Substitutions in a minibinder against a chorismate mutase domain-containing protein

The target was a chorismate mutase domain-containing protein.

Target sequence: MPEPKDSIGRQQQIRQEDSAAIDQQIARLEEDIRRLKIDFDIYFNGGSKRAPHEARGRVEAQIKKLSDNRSLNYAQRYLLTSIISRYHSYRELWRRIMKERNEPFF

Starting binder sequence: SEERRAQRLVRRQSEAYERMQFQGIPGAEELERRGTRAILAARTPEELAEAARAMIKEFAALAEDNGDPELAERVRRLLQ

The predicted pose of the binder on its target:
Amino acid sequence: MPEPKDSIGRQQQIRQEDSAAIDQQIARLEEDIRRLKIDFDIYFNGGSKRAPHEARGRVEAQIKKLSDNRSLNYAQRYLLTSIISRYHSYRELWRRIMKERNEPFF
Amino acid sequence: SEERRAQRLVRRQSEAYERMQFQGIPGAEELERRGTRAILAARTPEELAEAARAMIKEFAALAEDNGDPELAERVRRLLQ
Repeated sequence: MPEPKDSIGRQQQIRQEDSAAIDQQIARLEEDIRRLKIDFDIYFNGGSKRAPHEARGRVEAQIKKLSDNRSLNYAQRYLLTSIISRYHSYRELWRRIMKERNEPFF
Repeated sequence: SEERRAQRLVRRQSEAYERMQFQGIPGAEELERRGTRAILAARTPEELAEAARAMIKEFAALAEDNGDPELAERVRRLLQ
């Protein structure tokens, strides 16, 4: 992006850079949820020794950080809402499987 | 409102993706990545709705290309 020449242009460039960072965070969150789902599938099928709760905690922290961000535009907000809804569906499924296996799930 | 319609379509494209994943359709993940970038590039509710509609159409075409016309039809109904 070209360098802004005045304070108004600089403010617009800063807002554009913040929006790009938020886009990257949303894309990263979606990718991390996809990976987490794969990791849980591997765990439930006996392919790993531990449930991936550390990675789950990091995903939930990313969700909280993005949900608390007041600077999301409407495309970012709607996409984030959709991703969070998908995550909660996965989390509910994992919770039920863990309960059936008599394993703790926070 | 235009915003509510756009929000519905973004949710429905996510539903389309989940159905594609459940059926194991190859290429669904890559399509989702590209579509997410198009959604994030949208600047108006109309652009957002169109990006979401385009994703649903592409998912349906992918299902058809992979020999699952019943899935393709179910995904297309999400456009209604």

All structures were predicted, and every binding outcome was computed from them rather than measured.

The first variant was S14E/T36I. In the starting binder, which served as the parent, S14 hydrogen-bonded to target R86 and T36 to target E30. Predicted affinity fell sharply, and the model found no reliable binding mode. Isoleucine cannot replace threonine's hydrogen bond, and glutamate needs more room than serine, so either change could have been responsible.

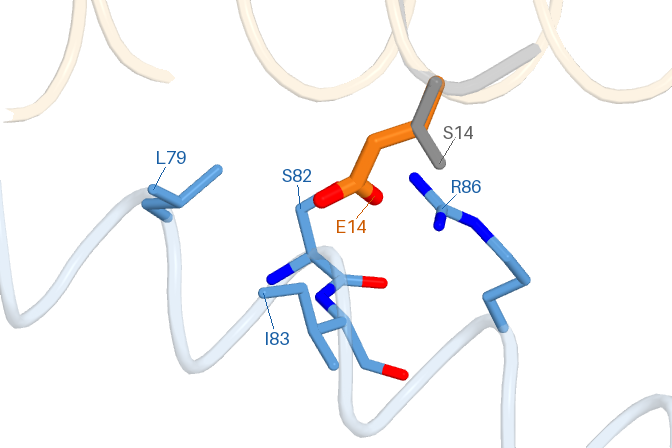
S14E overlaid on the parent's pose near target S82 and R86, with the old side chain gray, the new one orange and target residues blue. Only one of the repeated predictions is pictured each time, with dashes for its possible hydrogen bonds; the text counts only contacts that most of the models share.

R43I changed a binder loop residue that made a backbone hydrogen bond with target Y74. The variant was predicted to bind far worse and could not be placed with confidence. A backbone bond does not explain a side-chain preference, though beta-branched isoleucine may have distorted the loop.

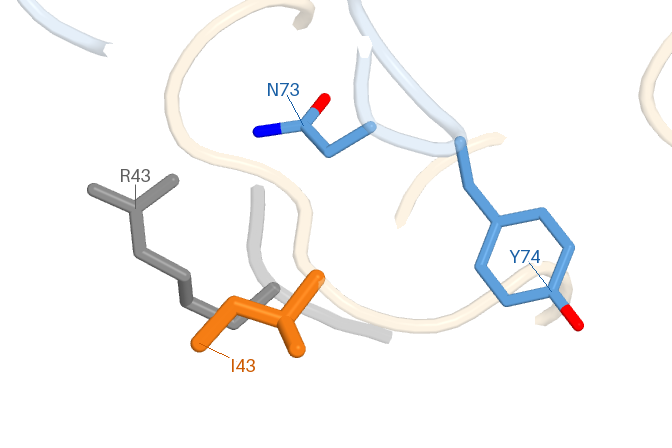
R43I overlaid on the parent's pose near target N73 and Y74.

In R11Q/I39L, the original R11 only grazed target S82, while I39 rested against target L79. Predicted affinity rose greatly, and this variant became the parent. Q11 lightly touched target S82 and S85, L39 still met target L79, and binder E18 gained a salt bridge to target R86. Removing a nearby positive charge may have favored that bridge, but neither substitution was tested alone.

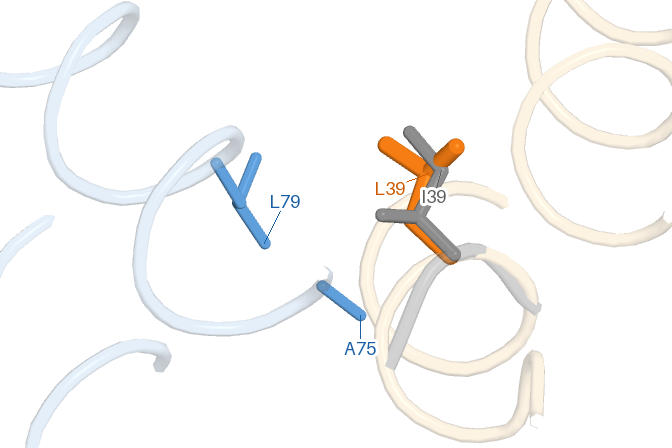
I39L beside target A75 and L79.

L39I/P45L restored isoleucine against target L79 and replaced a proline in the binder's third helix that contacted target Y74. The pair was predicted to strengthen binding greatly and was carried forward with Q11. I39 kept its contact, and L45 both packed against target Y74 and made a backbone hydrogen bond to it, plausibly because leucine has the amide hydrogen that proline lacks. Binder E3 and V10 gained contacts with target Y78, and S14 bonded to the backbone of target S82, although E18 lost its salt bridge.

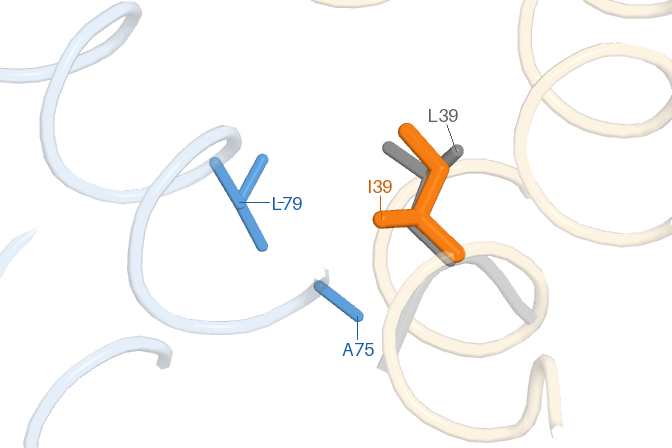
L39I beside target A75 and L79.

E29L/L48F replaced a glutamate salt-bridged to target R34, though close to the like-charged target E31, and a leucine nestled against target Y74, A75 and Y78. By the model, this variant was much less likely to bind, and no dependable pose emerged. The lost charge pair or crowding by phenylalanine could have contributed.

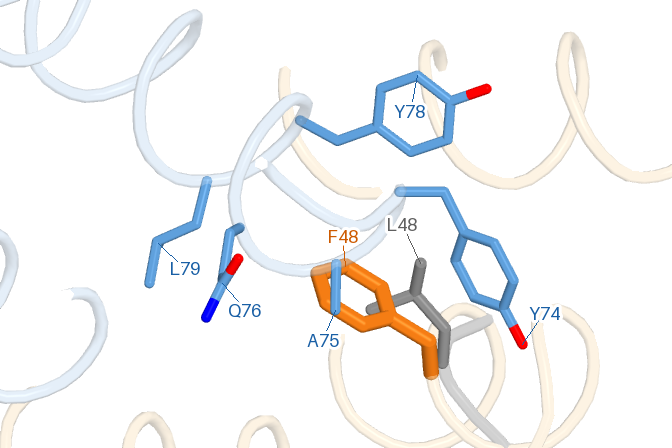
L48F overlaid on the parent's pose near target Y74, A75 and Y78.

E32A/L48E changed the same leucine, along with a glutamate that paired with target R86 but lay near target E30. Predicted affinity stayed about level, and the parent was retained. The binder adopted a different pose, however: E48 formed a salt bridge with target K37 and a hydrogen bond with target Y90, while A32 brushed target R96. The result therefore said little about whether the original interface could accept either change.

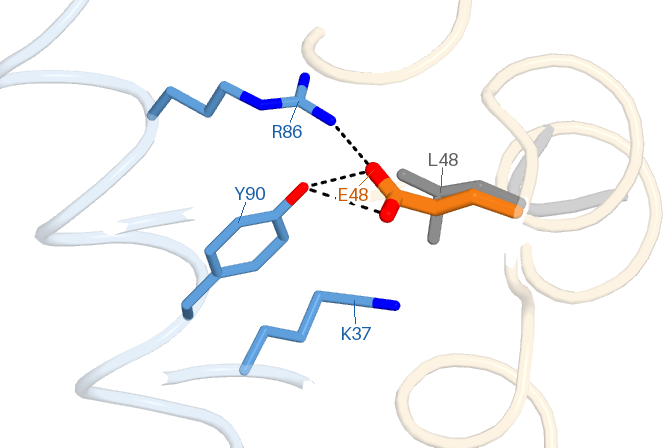
L48E near target K37, R86 and Y90, with the parent overlaid on the variant's pose.

S14Q lengthened a serine that sat against target S82 and hydrogen-bonded to its backbone. This was predicted to weaken binding. Q14 touched target L79 and S82 and bonded to target R86, but binder E32 lost its salt bridge to that arginine, Q11 its packing on target S82, and R43 its backbone bond to target Y74. The longer side chain seemed to win contacts at its neighbors' expense.

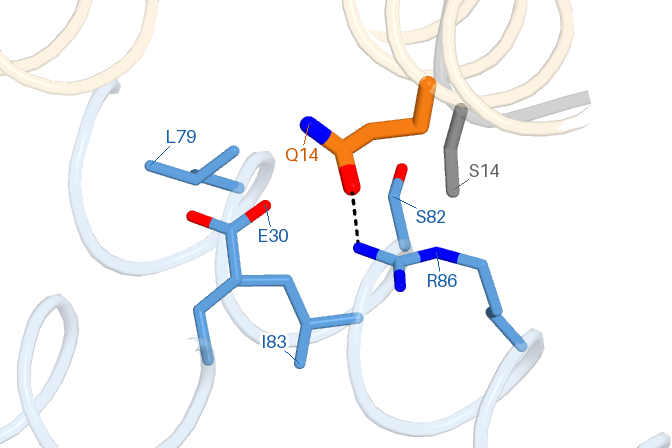
S14Q among target L79, S82 and R86.

Y17V shortened a first-helix residue that hydrogen-bonded to target R34 and leaned on target R86. The variant was predicted to bind better and became the parent. V17 still contacted target R86, while binder Q21 gained packing against target R34 and K37 and a hydrogen bond to the backbone of that arginine. Binder R33 also no longer sat near the like-charged target R34. Removing the bulky ring may have let the helix settle more favorably.

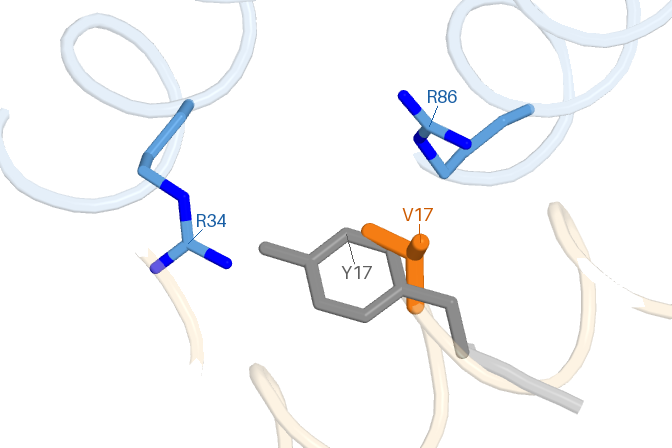
Y17V beside target R34 and R86.

F22Y added a hydroxyl to a binder ring lying against target K37, Y90 and L93. Predicted binding was essentially unchanged, so F22 stayed. Tyrosine touched the same residues, suggesting that the ring supplied the useful packing and the hydroxyl added little.

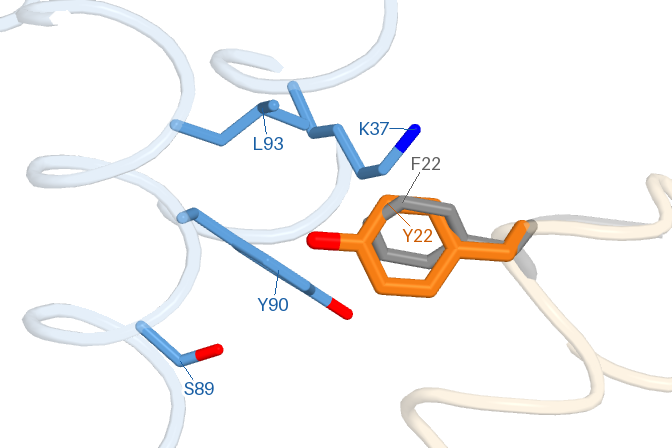
F22Y beside target K37, Y90 and L93.

E3L/E29Y replaced two binder glutamates: E3 packed against and hydrogen-bonded to target Y78, and E29 now simply rested on target R34. Predicted affinity dropped steeply, leaving no trustworthy pose. Leucine's side chain cannot hydrogen-bond, and tyrosine may have been too bulky at position 29, but the effects could not be separated.

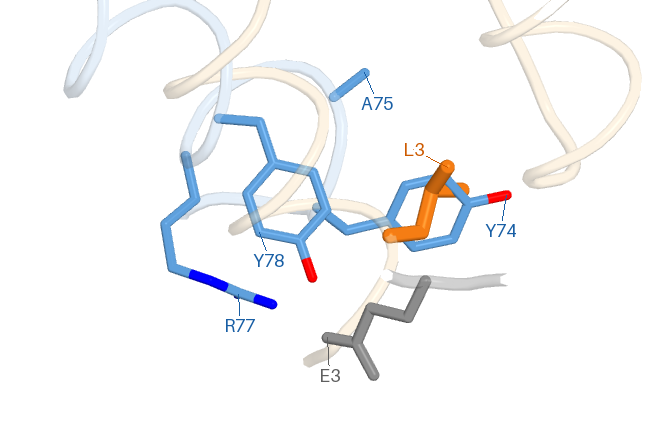
E3L overlaid on the parent's pose near target R77 and Y78.

E29G/L48V trimmed both the glutamate against target R34 and the leucine against target Y74, A75 and Y78. The variant was about as likely to bind, by the model, and was not adopted. G29 hardly reached target R34, V48 kept target Y74 and A75 but lost Y78, and binder T36 gained contact with target L79. Glutamate thus appeared dispensable at position 29 in this parent, and a smaller aliphatic residue seemed acceptable at 48.

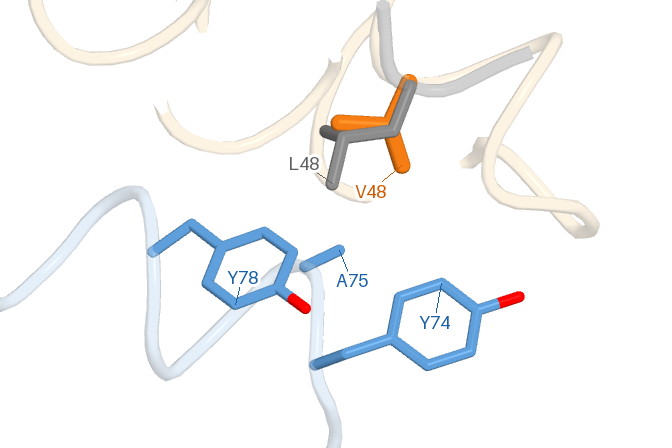
L48V beside target Y74, A75 and Y78.

E18W put tryptophan in place of a glutamate that lay against target R86 and Y90 and hydrogen-bonded to target S89. It was predicted to weaken binding severely, and the binder's placement became uncertain. The large indole probably fitted poorly where a flexible acid could accept a hydrogen bond beside a positive charge.

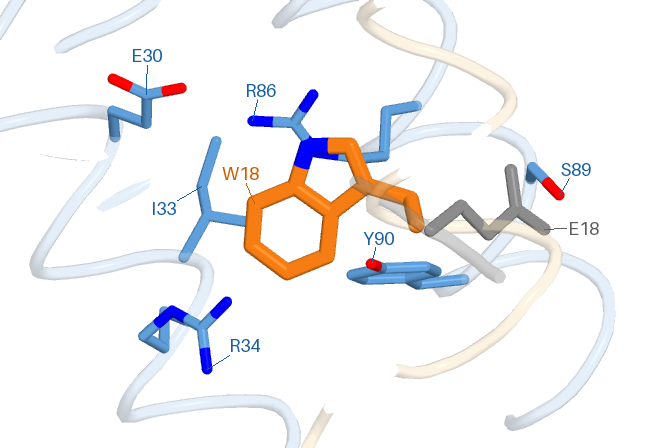
E18W overlaid on the parent's pose near target R86, S89 and Y90.

T44Y/L48F altered a loop threonine with a backbone hydrogen bond to target Y74, plus the leucine contacting target Y74, A75 and Y78. The variant was predicted to bind much worse, with no convincing complex. Both variants containing F48 had now fared badly, consistent with limited room there, although each carried another substitution.

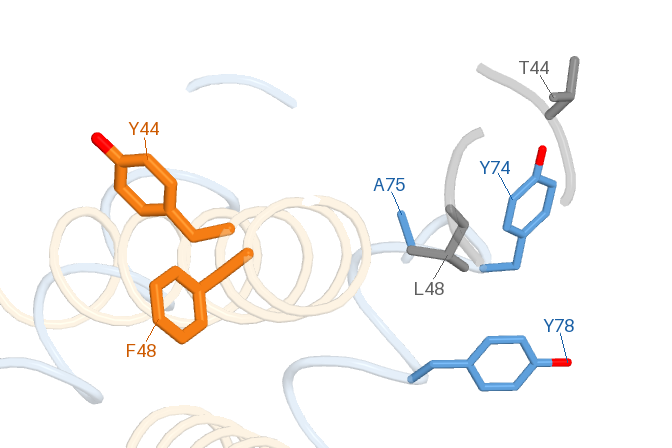
T44Y/L48F overlaid on the parent's pose near target Y74, A75 and Y78.

Q21D changed a glutamine that packed against target R34 and K37 and hydrogen-bonded to target Y90 and the R34 backbone. Predicted affinity fell a long way, and the model gave no reliable arrangement. Despite the positive charges nearby, aspartate was probably too short, and it lacks the side-chain amide needed to donate a bond to a backbone carbonyl.

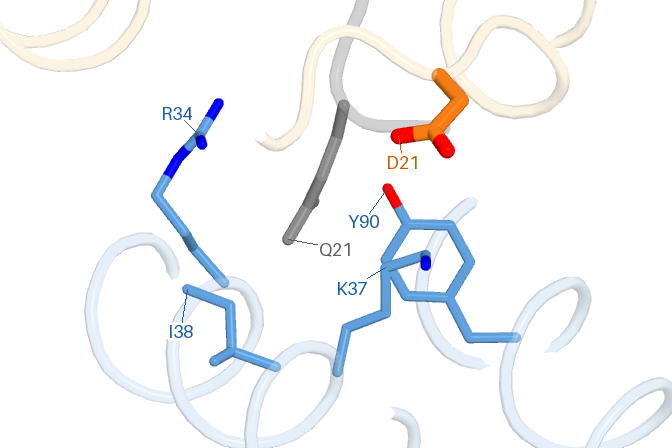
Q21D overlaid on the parent's pose near target R34, K37 and Y90.

E3L/R43Y replaced the glutamate bonded to target Y78 and the loop arginine with a backbone bond to target Y74. The model rated binding far less likely and could not confidently seat the binder. Both positions had figured in earlier predicted losses, so either substitution might have been harmful.

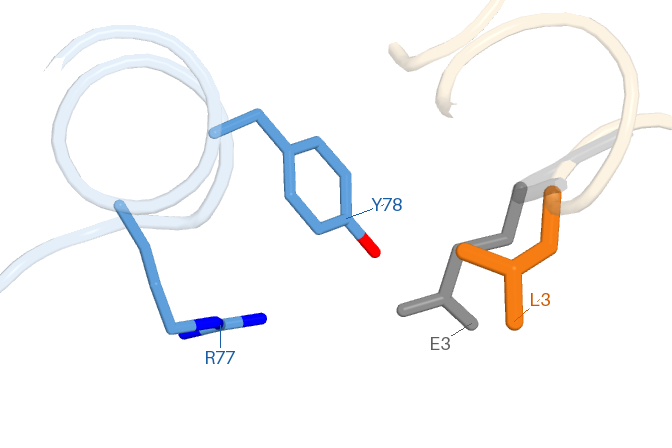
E3L overlaid on the parent's pose near target R77 and Y78.

E3L/Q21L paired the same change opposite target Y78 with replacement of the glutamine linking target R34 and Y90. This variant was predicted to bind far worse and lacked a credible pose. Losing side-chain hydrogen bonds at both ends of the first helix was a likely cause, though E3L was never examined alone.

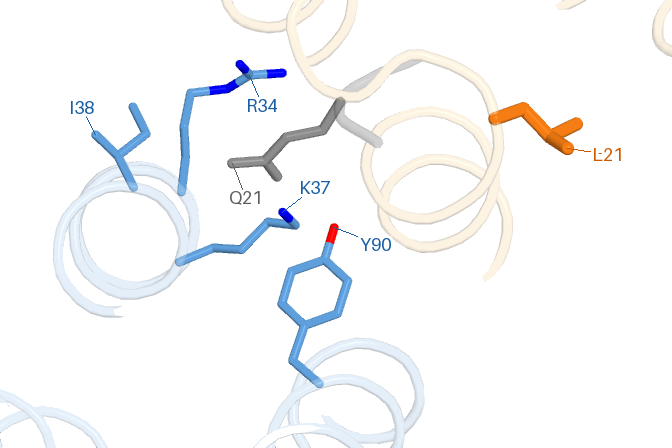
Q21L overlaid on the parent's pose near target R34, K37 and Y90.

The best design overall was R11Q/Y17V/P45L, which was predicted to bind far better than the starting binder, through a confidently modelled interface.

Final binder sequence: SEERRAQRLVQRQSEAVERMQFQGIPGAEELERRGTRAILAARTLEELAEAARAMIKEFAALAEDNGDPELAERVRRLLQ

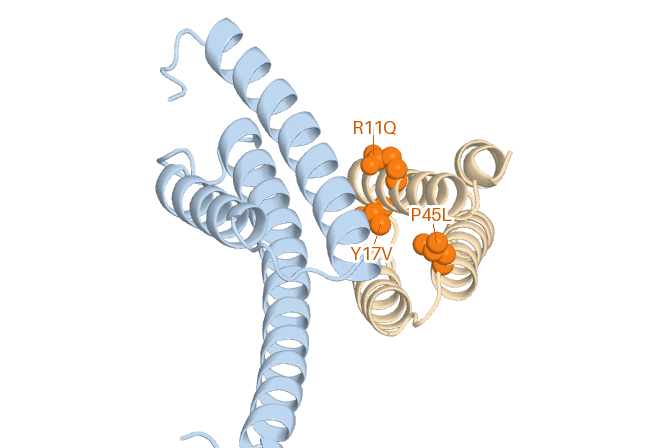
The final complex, with the target pale blue, the binder pale orange and the side chains from R11Q/Y17V/P45L as orange spheres.

The predictions favored a binder whose first helix offered well-fitted polar groups: a small serine at 14 against target S82, glutamate at 18 by target R86 and S89, and glutamine at 21 between target R34 and Y90. Glutamate at 3, facing target Y78, and glutamine at 11 had support only from paired substitutions. Compact valine was preferred to tyrosine at binder position 17, while either phenylalanine or tyrosine served at 22.

On the second helix, the favored model kept binder E32, R33 and T36 facing the target's charged E30, E31, R34 and R86, with aliphatic I39 and L40 covering target L79. Around target Y74, the predictions favored backbone hydrogen bonds from binder positions 43 to 45, with leucine at 45 and leucine or valine at 48. They argued against longer side chains at 14, tryptophan at 18, aspartate at 21, isoleucine at 43 and, less certainly, phenylalanine at 48.